A minibinder for the N-terminal helix of a Limosilactobacillus acyltransferase

The binder covered a helix at the N-terminus of an acyltransferase from Limosilactobacillus, along with the loop that follows it. This surface mixes hydrophobic side chains with positively charged lysines and arginines. All structures and binding effects described here were calculated, and none was measured.

Target sequence: MSILSKIRLAKLYMRNHWNKKLVHICGNQHIFSKVIFEGTGYIGPNASITGSGSVKIGDNTIIGPNVEIMTTVHNYDSELLPYDSRQNITKNIIIGRNVWIGSDVIIMPGVIIGEGSVIGAKSFVNKNISKCSIVVGTPAKVIKKRNVEKYEELCKSNKLYLYKKYSLNSKEIR

Starting binder: METLEELMDRAKKYLIRIANGEKLSEEEEEELYDLNMKAFDKILESVSDDDKDVDVFDYGNDDDRLFIIYRRGKPYFFYARK

Backbone model:
């Protein structure tokens, strides 16, 4: 990890009040937006999280390497060509619990990703994703659903990967 | 406007009181937080990946967040209570 990335990471932990036992950030990253973790979480190397909006990340969610999350985009339908930078579009992003975001995924402003979903590598996500969906593609489309009964049973019995990996107790997340 | 040294001198006054067992008020904790953020920005403005005299250490524990940034042999302390 570069020295600039180490300094930025230290600032991020302090700025966002992240709990070092729960929040795990790997490698270099460019995280400029406010990011809120609702429990334990992991962000892989080379993440880019930008714009003036916030990103909420649900408990036990894993974000793969090279993921780009954009809370602000230029408005091509503004009053200057190719856009007027004074009229940007900013919308918050919400990622549910138990989500797996694959490598090189792009998430656009305002997207809500339902809990338990899997976003396949290199997907472009520009629309909301319902609970327990497995999506791929550019633009991302649902190709199948998790078995919801099995998903709920795993949740109830605390079969949660990050909790085991980091030796966490659900009562200690507060 | 304010230099890194001026920011850290103001922060040091709080750190000494904390080391002596004092609890800061909410207003004082907010000021220390603000000083920390400004100091991070000052360091980021002056450092490149080519700099060999800069290093970052994470000494935080269950109760505290503590980072020490060494720059040109001088330590800068970034402390906050969890």
């Amino acid at each position: 990890m570069s020295i600039l990335s180490k300094i930025r990471l230290a600032k991020l932990y302090m700025r966002n009040h992240w709990n070092k036992k729960l929040v795990h950030i790997c490698g270099n990253q460019h995280i400029f937006s406010k990011v809120i973790f609702e429990g334990t979480g992991y962000i892989g190397p080379n993440a880019s999280i930008t714009g003036s909006g916030s990103v909420k990340i649900g408990d036990n969610t894993i974000i793969g390497p090279n993921v780009e999350i954009m809370t602000t985009v230029h408005n091509y339908d503004s009053e200057l060509l190719p856009y007027d930078s004074r009229q940007n579009i900013t919308k918050n992003i919400i990622i549910g619990r138990n989500v797996w975001i694959g490598s090189d995924v792009i998430i656009m402003p305002g997207v809500i990703i339902g809990e338990g979903s899997v976003i396949g590598a290199k997907s472009f996500v520009n629309k909301n994703i319902s609970k327990c969906s497995i999506v791929v593609g550019t633009p991302a489309k649902v190709i199948k659903k998790r078995n919801v009964e099995k998903y709920e049973e795993l949740c109830k019995s605390n079969k949660l990967y990050l909790y085991k990996k980091y030796s966490l107790n659900s009562k200690e997340i507060r | 406007m304010e230099t890194l040294e001026e920011l850290m001198d103001r922060a040091k006054k709080y750190l000494i009181r904390i080391a002596n067992g004092e609890k800061l008020s909410e207003e004082e904790e907010e000021e220390l937080y603000d000083l920390n953020m400004k100091a991070f920005d000052k360091i980021l403005e002056s450092v490149s990946d080519d700099d060999k005299d800069v290093d970052v250490f994470d000494y935080g524990n269950d109760d505290d967040r503590l980072f020490i940034i060494y720059r040109r042999g001088k330590p800068y302390f970034f402390y906050a209570r969890k």

The 82-residue binder laid its second helix and a sheet against the target's I3, L4, I7, A10 and M14, while aspartates paired with the target's K11, K20 and K21. Each mutant was compared with the parent sequence, the best design up to that point. Below, changed positions belong to the binder and their partners to the target.

Adding D49Y/D62Q/F78V was predicted to make binding much weaker. In the loops, D49 had hydrogen-bonded to the backbone of I3 and L4, and D62 had formed a salt bridge with K21. F78, on strand 3, had only grazed M14. The mutant could not be placed reliably, perhaps because both acidic anchors were gone.

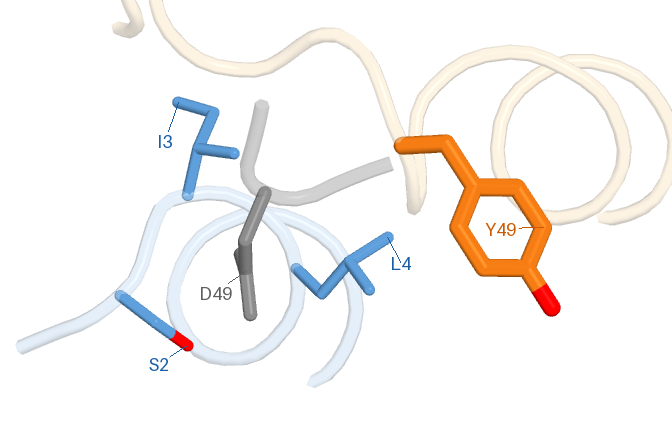
D49Y overlaid on the parent's pose near target S2, I3 and L4, with the old side chain gray, the new one orange and target residues blue. Here and below, any dashes link polar atoms that lie close in one sampled model; the text follows the consensus of the predictions, so the two can differ.

G60A/D62N/F67W came out as probably looser than the parent sequence in the modelling. G60, on strand 1, had made no steady contact, while F67, on strand 2, had rested against A10, Y13 and M14. Tryptophan may have crowded that patch, and asparagine lacked the charge to pair with K21, but no dependable structure emerged to show either effect.

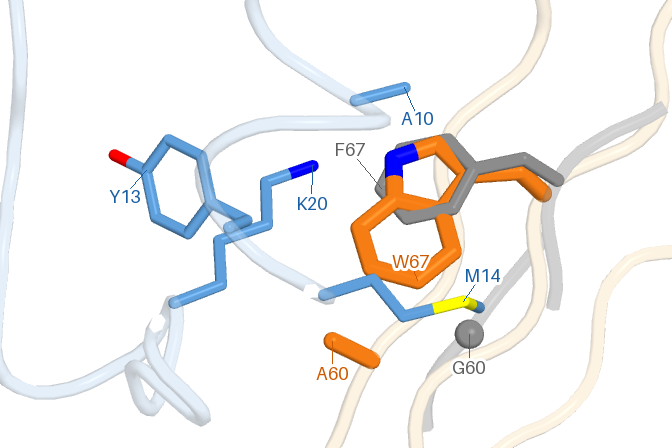
F67W and G60A with target A10, Y13, M14 and K20.

Taken as a set, F40M/F67G/F78L appeared in the calculations to disfavor binding strongly. F40, on helix 2, had covered A10, K11 and M14, sharing that patch with F67. Methionine is more flexible than a ring and glycine has no side chain, so the hydrophobic center was plausibly hollowed out. The binder's position became uncertain.

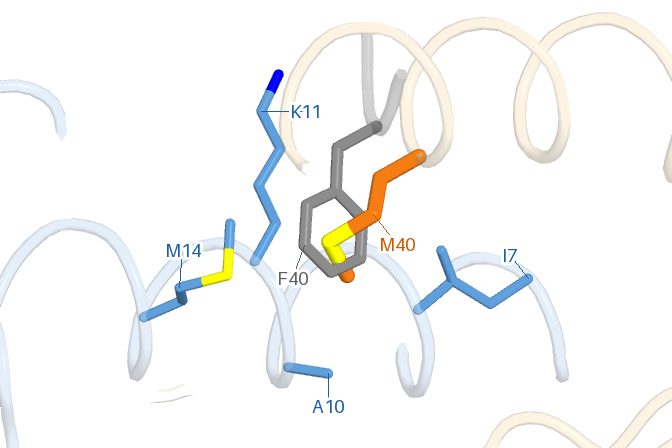
F40M with target I7, A10, K11 and M14.

With F40Q/D49S/D55S, binding was expected to be much weaker, and no clear binding mode was found. Glutamine brought a polar amide to the hydrophobic patch under F40, and serine removed the carboxylate of D49. A negative charge generally suits the start of a helix, where backbone NH groups are exposed. D55, on strand 1, had merely brushed I3 and K6.

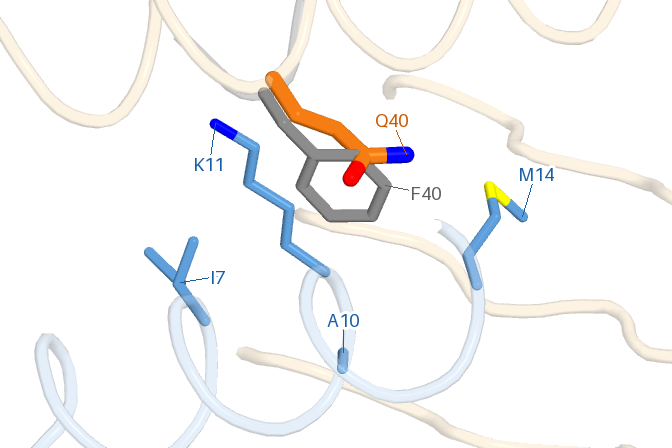
F40Q with target I7, A10, K11 and M14.

D41L/F78Y/K82R was flagged by the prediction as probably far looser than the parent sequence. D41, on helix 2, had formed a salt bridge with K11, which leucine cannot do. The other changes were conservative and peripheral, with the terminal K82 hardly reaching N19. That made the lost charge the likeliest cause, though the modelled complex was too uncertain to confirm it.

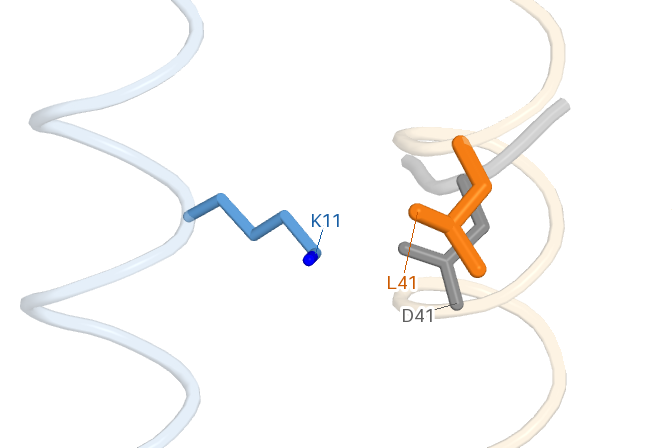
D41L with target K11.

Together, D41E/V54F/Y79I appeared to disfavor computed binding heavily. Glutamate kept the charge facing K11 but lengthened its reach. V54, on strand 1, had sat against I3, where a phenyl ring may have been too bulky, and Y79, on strand 3, had only skimmed M14. With no trustworthy arrangement of the chains, the cause stayed open.

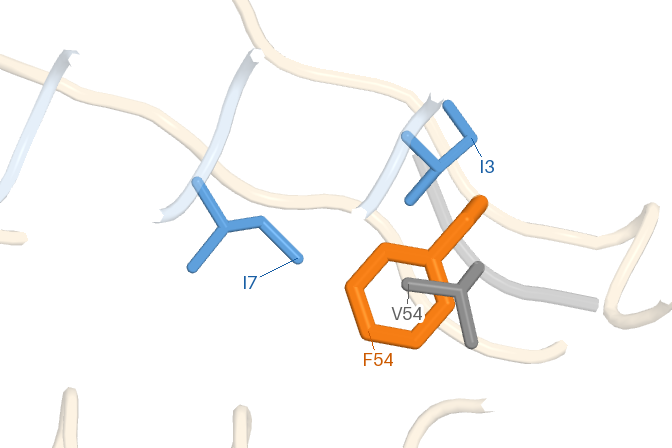
V54F with target I3 and I7.

Adding L44T/D49L/D55Y was predicted to weaken binding greatly, and left the docking unresolved. L44, on helix 2, had leaned on I7 and R8, and threonine is shorter, more polar and less comfortable in a helix. Leucine at 49 had no side-chain group to accept hydrogen bonds, while tyrosine added bulk at the marginal position 55.

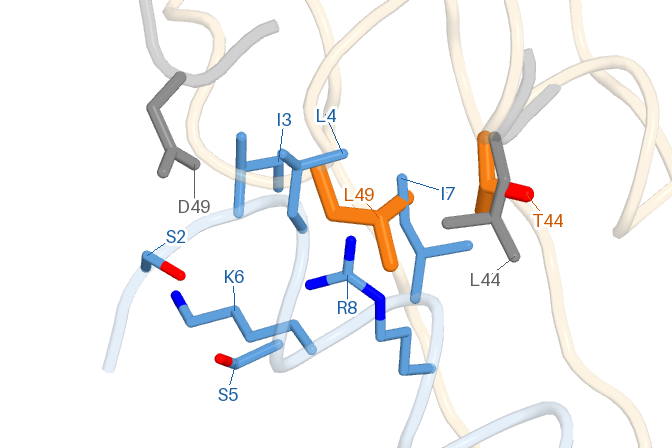
D49L and L44T overlaid on the parent's pose, with target residues S2 through R8.

I16K/Y33H/A80Q was flagged as probably tighter than the parent sequence in the modelling. On strand 3, A80 had scarcely reached M14, whereas Q80 lay against it and hydrogen-bonded to its backbone and to H17. F78 also settled against M14. On helix 2, H33 stayed against R15 but lost the tyrosine's hydrogen bond to that residue's backbone and its contact with H17. Position 16, on helix 1, made no lasting contact either way. Glutamine's reach to the end of the target helix offered the most natural explanation, although it was not tested alone. All three changes were carried forward.

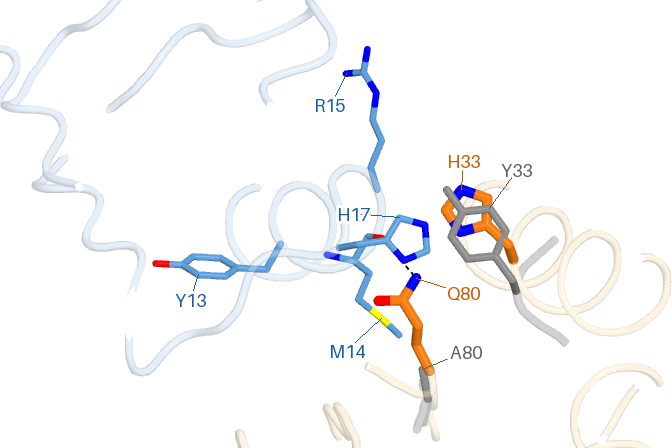
Y33H and A80Q with target Y13, M14, R15 and H17.

As a group, F40E/V47I/Q80A appeared to disfavor predicted binding strongly. Glutamate put a charge where F40 now covered I7, A10, K11 and M14, and alanine removed the amide that had bonded to M14 and H17. Isoleucine slightly enlarged the loop residue next to L4. No credible complex resulted, possibly because a carboxylate is costly to bury.

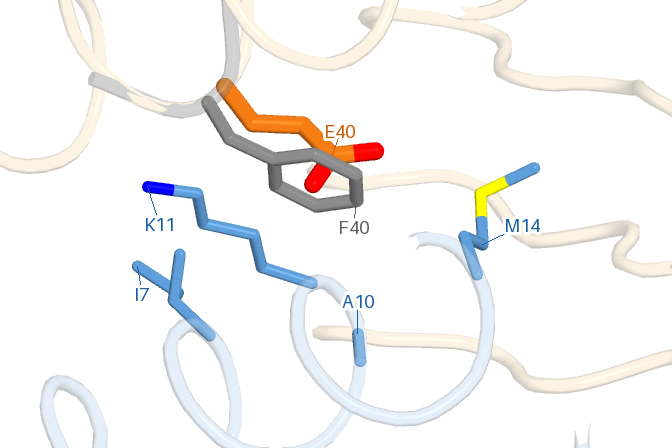
F40E overlaid on the parent's pose, with target I7, A10, K11 and M14.

Introducing F40M/D41L/F67R was expected to make binding much weaker. It removed both central rings and the partner of K11, and brought arginine to an already positive helix. Poorer packing and charge repulsion could both have contributed, but the binder found no well-defined position.

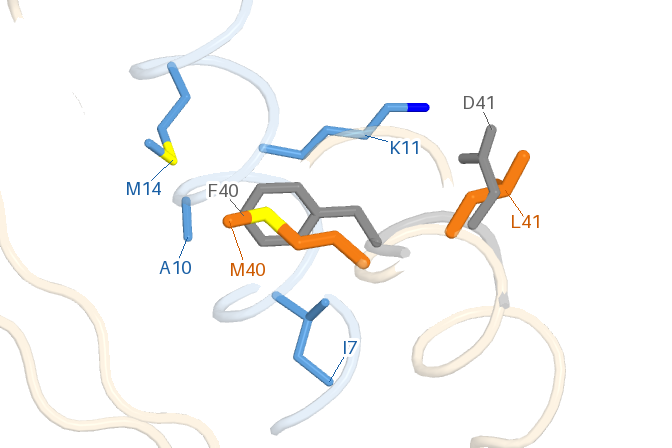
F40M and D41L overlaid on the parent's pose, with target I7, A10, K11 and M14.

F40Y/F67R/K82F was computed to be probably far looser than the parent sequence. Tyrosine kept the ring at 40 but added a hydroxyl, and phenylalanine replaced the terminal lysine near N19. Arginine again took the hydrophobic position facing A10, Y13 and M14, a plausible liability, though the new contacts could not be established.

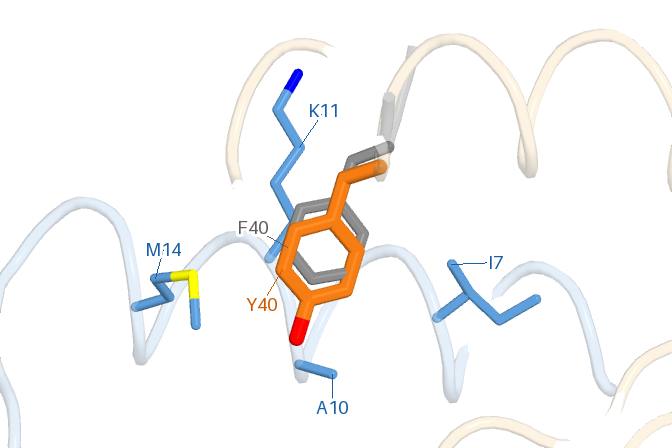
F40Y with target I7, A10, K11 and M14.

In combination, L44Y/F67K/Q80D appeared to disfavor modelled binding sharply, with no convincing fit. Tyrosine may have been too large beside I7 and R8, and lysine again put a charge in place of F67. Aspartate at 80 was shorter than glutamine and could not donate a hydrogen bond to the backbone of M14.

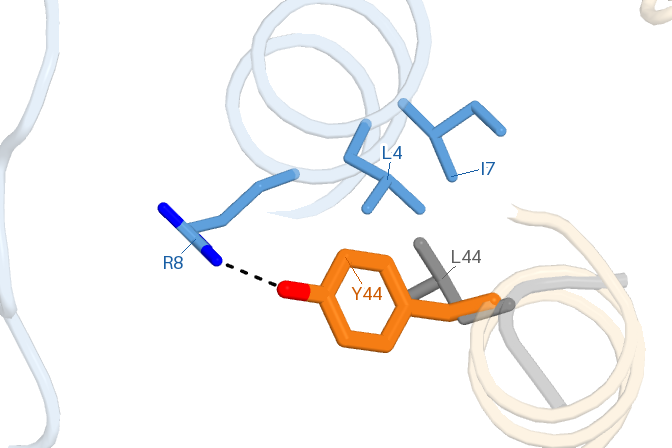
L44Y with target L4, I7 and R8.

Adding D55N/D58T/Q80N was predicted to make binding weaker. On strand 1, T58 still touched K20 but lost the salt bridge, and N55 remained marginal. The shorter N80 stayed against M14, but bonded to the backbone of Y13 instead of to M14 and H17. The binder's N36 and R65 gained contacts with M14 and N19 respectively, which apparently did not make up for the losses.

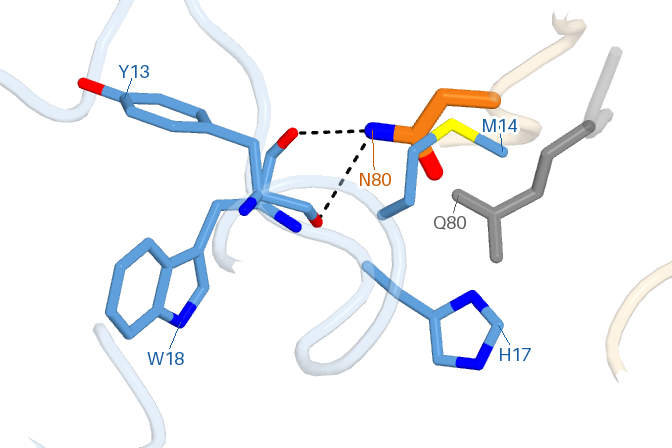
Q80N with target Y13, M14, H17 and W18.

N36Q/G60A/K82L was flagged by the calculations as probably far tighter than the parent sequence. A60 added a methyl group against K20, and L82 lay against N19, which lysine had hardly reached. On helix 2, Q36 gave up asparagine's faint contact with M14. Elsewhere, the binder's H33 reached H17 and its V56 reached I3. Against these gains, M37 left K11, D49 lost its bonds to the backbone of I3 and L4, and R65 came close to the like-charged K20.

Better packing on the target loop, with one less positive charge, may explain the result. G60A had also been in an earlier mutant predicted to be looser, so no single change could be credited. All three were carried forward.

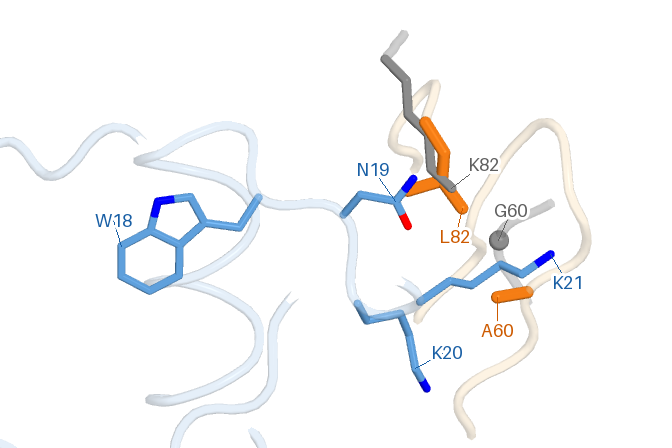
K82L and G60A with target W18, N19, K20 and K21.

Taken together, F40Y/L44N/R65K appeared to disfavor predicted binding strongly. The hydroxyl at 40 and the amide at 44 added polarity to the hydrophobic center, where L44 had covered L4, I7 and R8. Lysine on strand 2 kept the positive charge of R65, which had touched M14 and K20. The placement was unreliable, so these effects could not be separated.

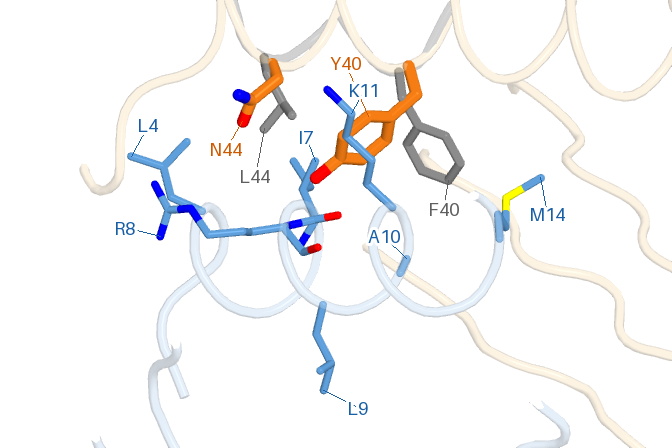
F40Y and L44N with target L4, I7, R8, L9, A10, K11 and M14.

The best design carried I16K/Y33H/N36Q/G60A/A80Q/K82L. It was predicted to bind far better than the starting binder, with a confidently modelled interface.

Final binder: METLEELMDRAKKYLKRIANGEKLSEEEEEELHDLQMKAFDKILESVSDDDKDVDVFDYANDDDRLFIIYRRGKPYFFYQRL

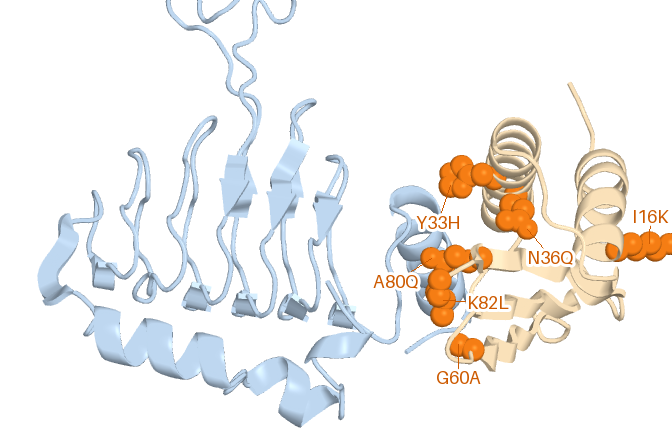
The final complex, with the target pale blue, the binder pale orange and side chains that differ from the start as orange spheres.

The predictions favored a hydrophobic center, with the binder's F40, L44 and F67 against the target helix, supported by M37, V47, V54, V56 and I69. They favored aspartates around it: D41 for the target's K11, D58 for K20, D62 for K21, and D49 at the start of the helix, where it finally bonded to S2. At the rim they favored glutamine at 80, which ended up against M14 and bonded to the backbone of W18, and nonpolar alanine at 60 and leucine at 82 against the loop.

Since changes always came in groups, the advice for any one position remains an inference. The predictions argued against neutralizing those aspartates, and against resizing the side chains at 40, 44 and 67 or making them polar or charged.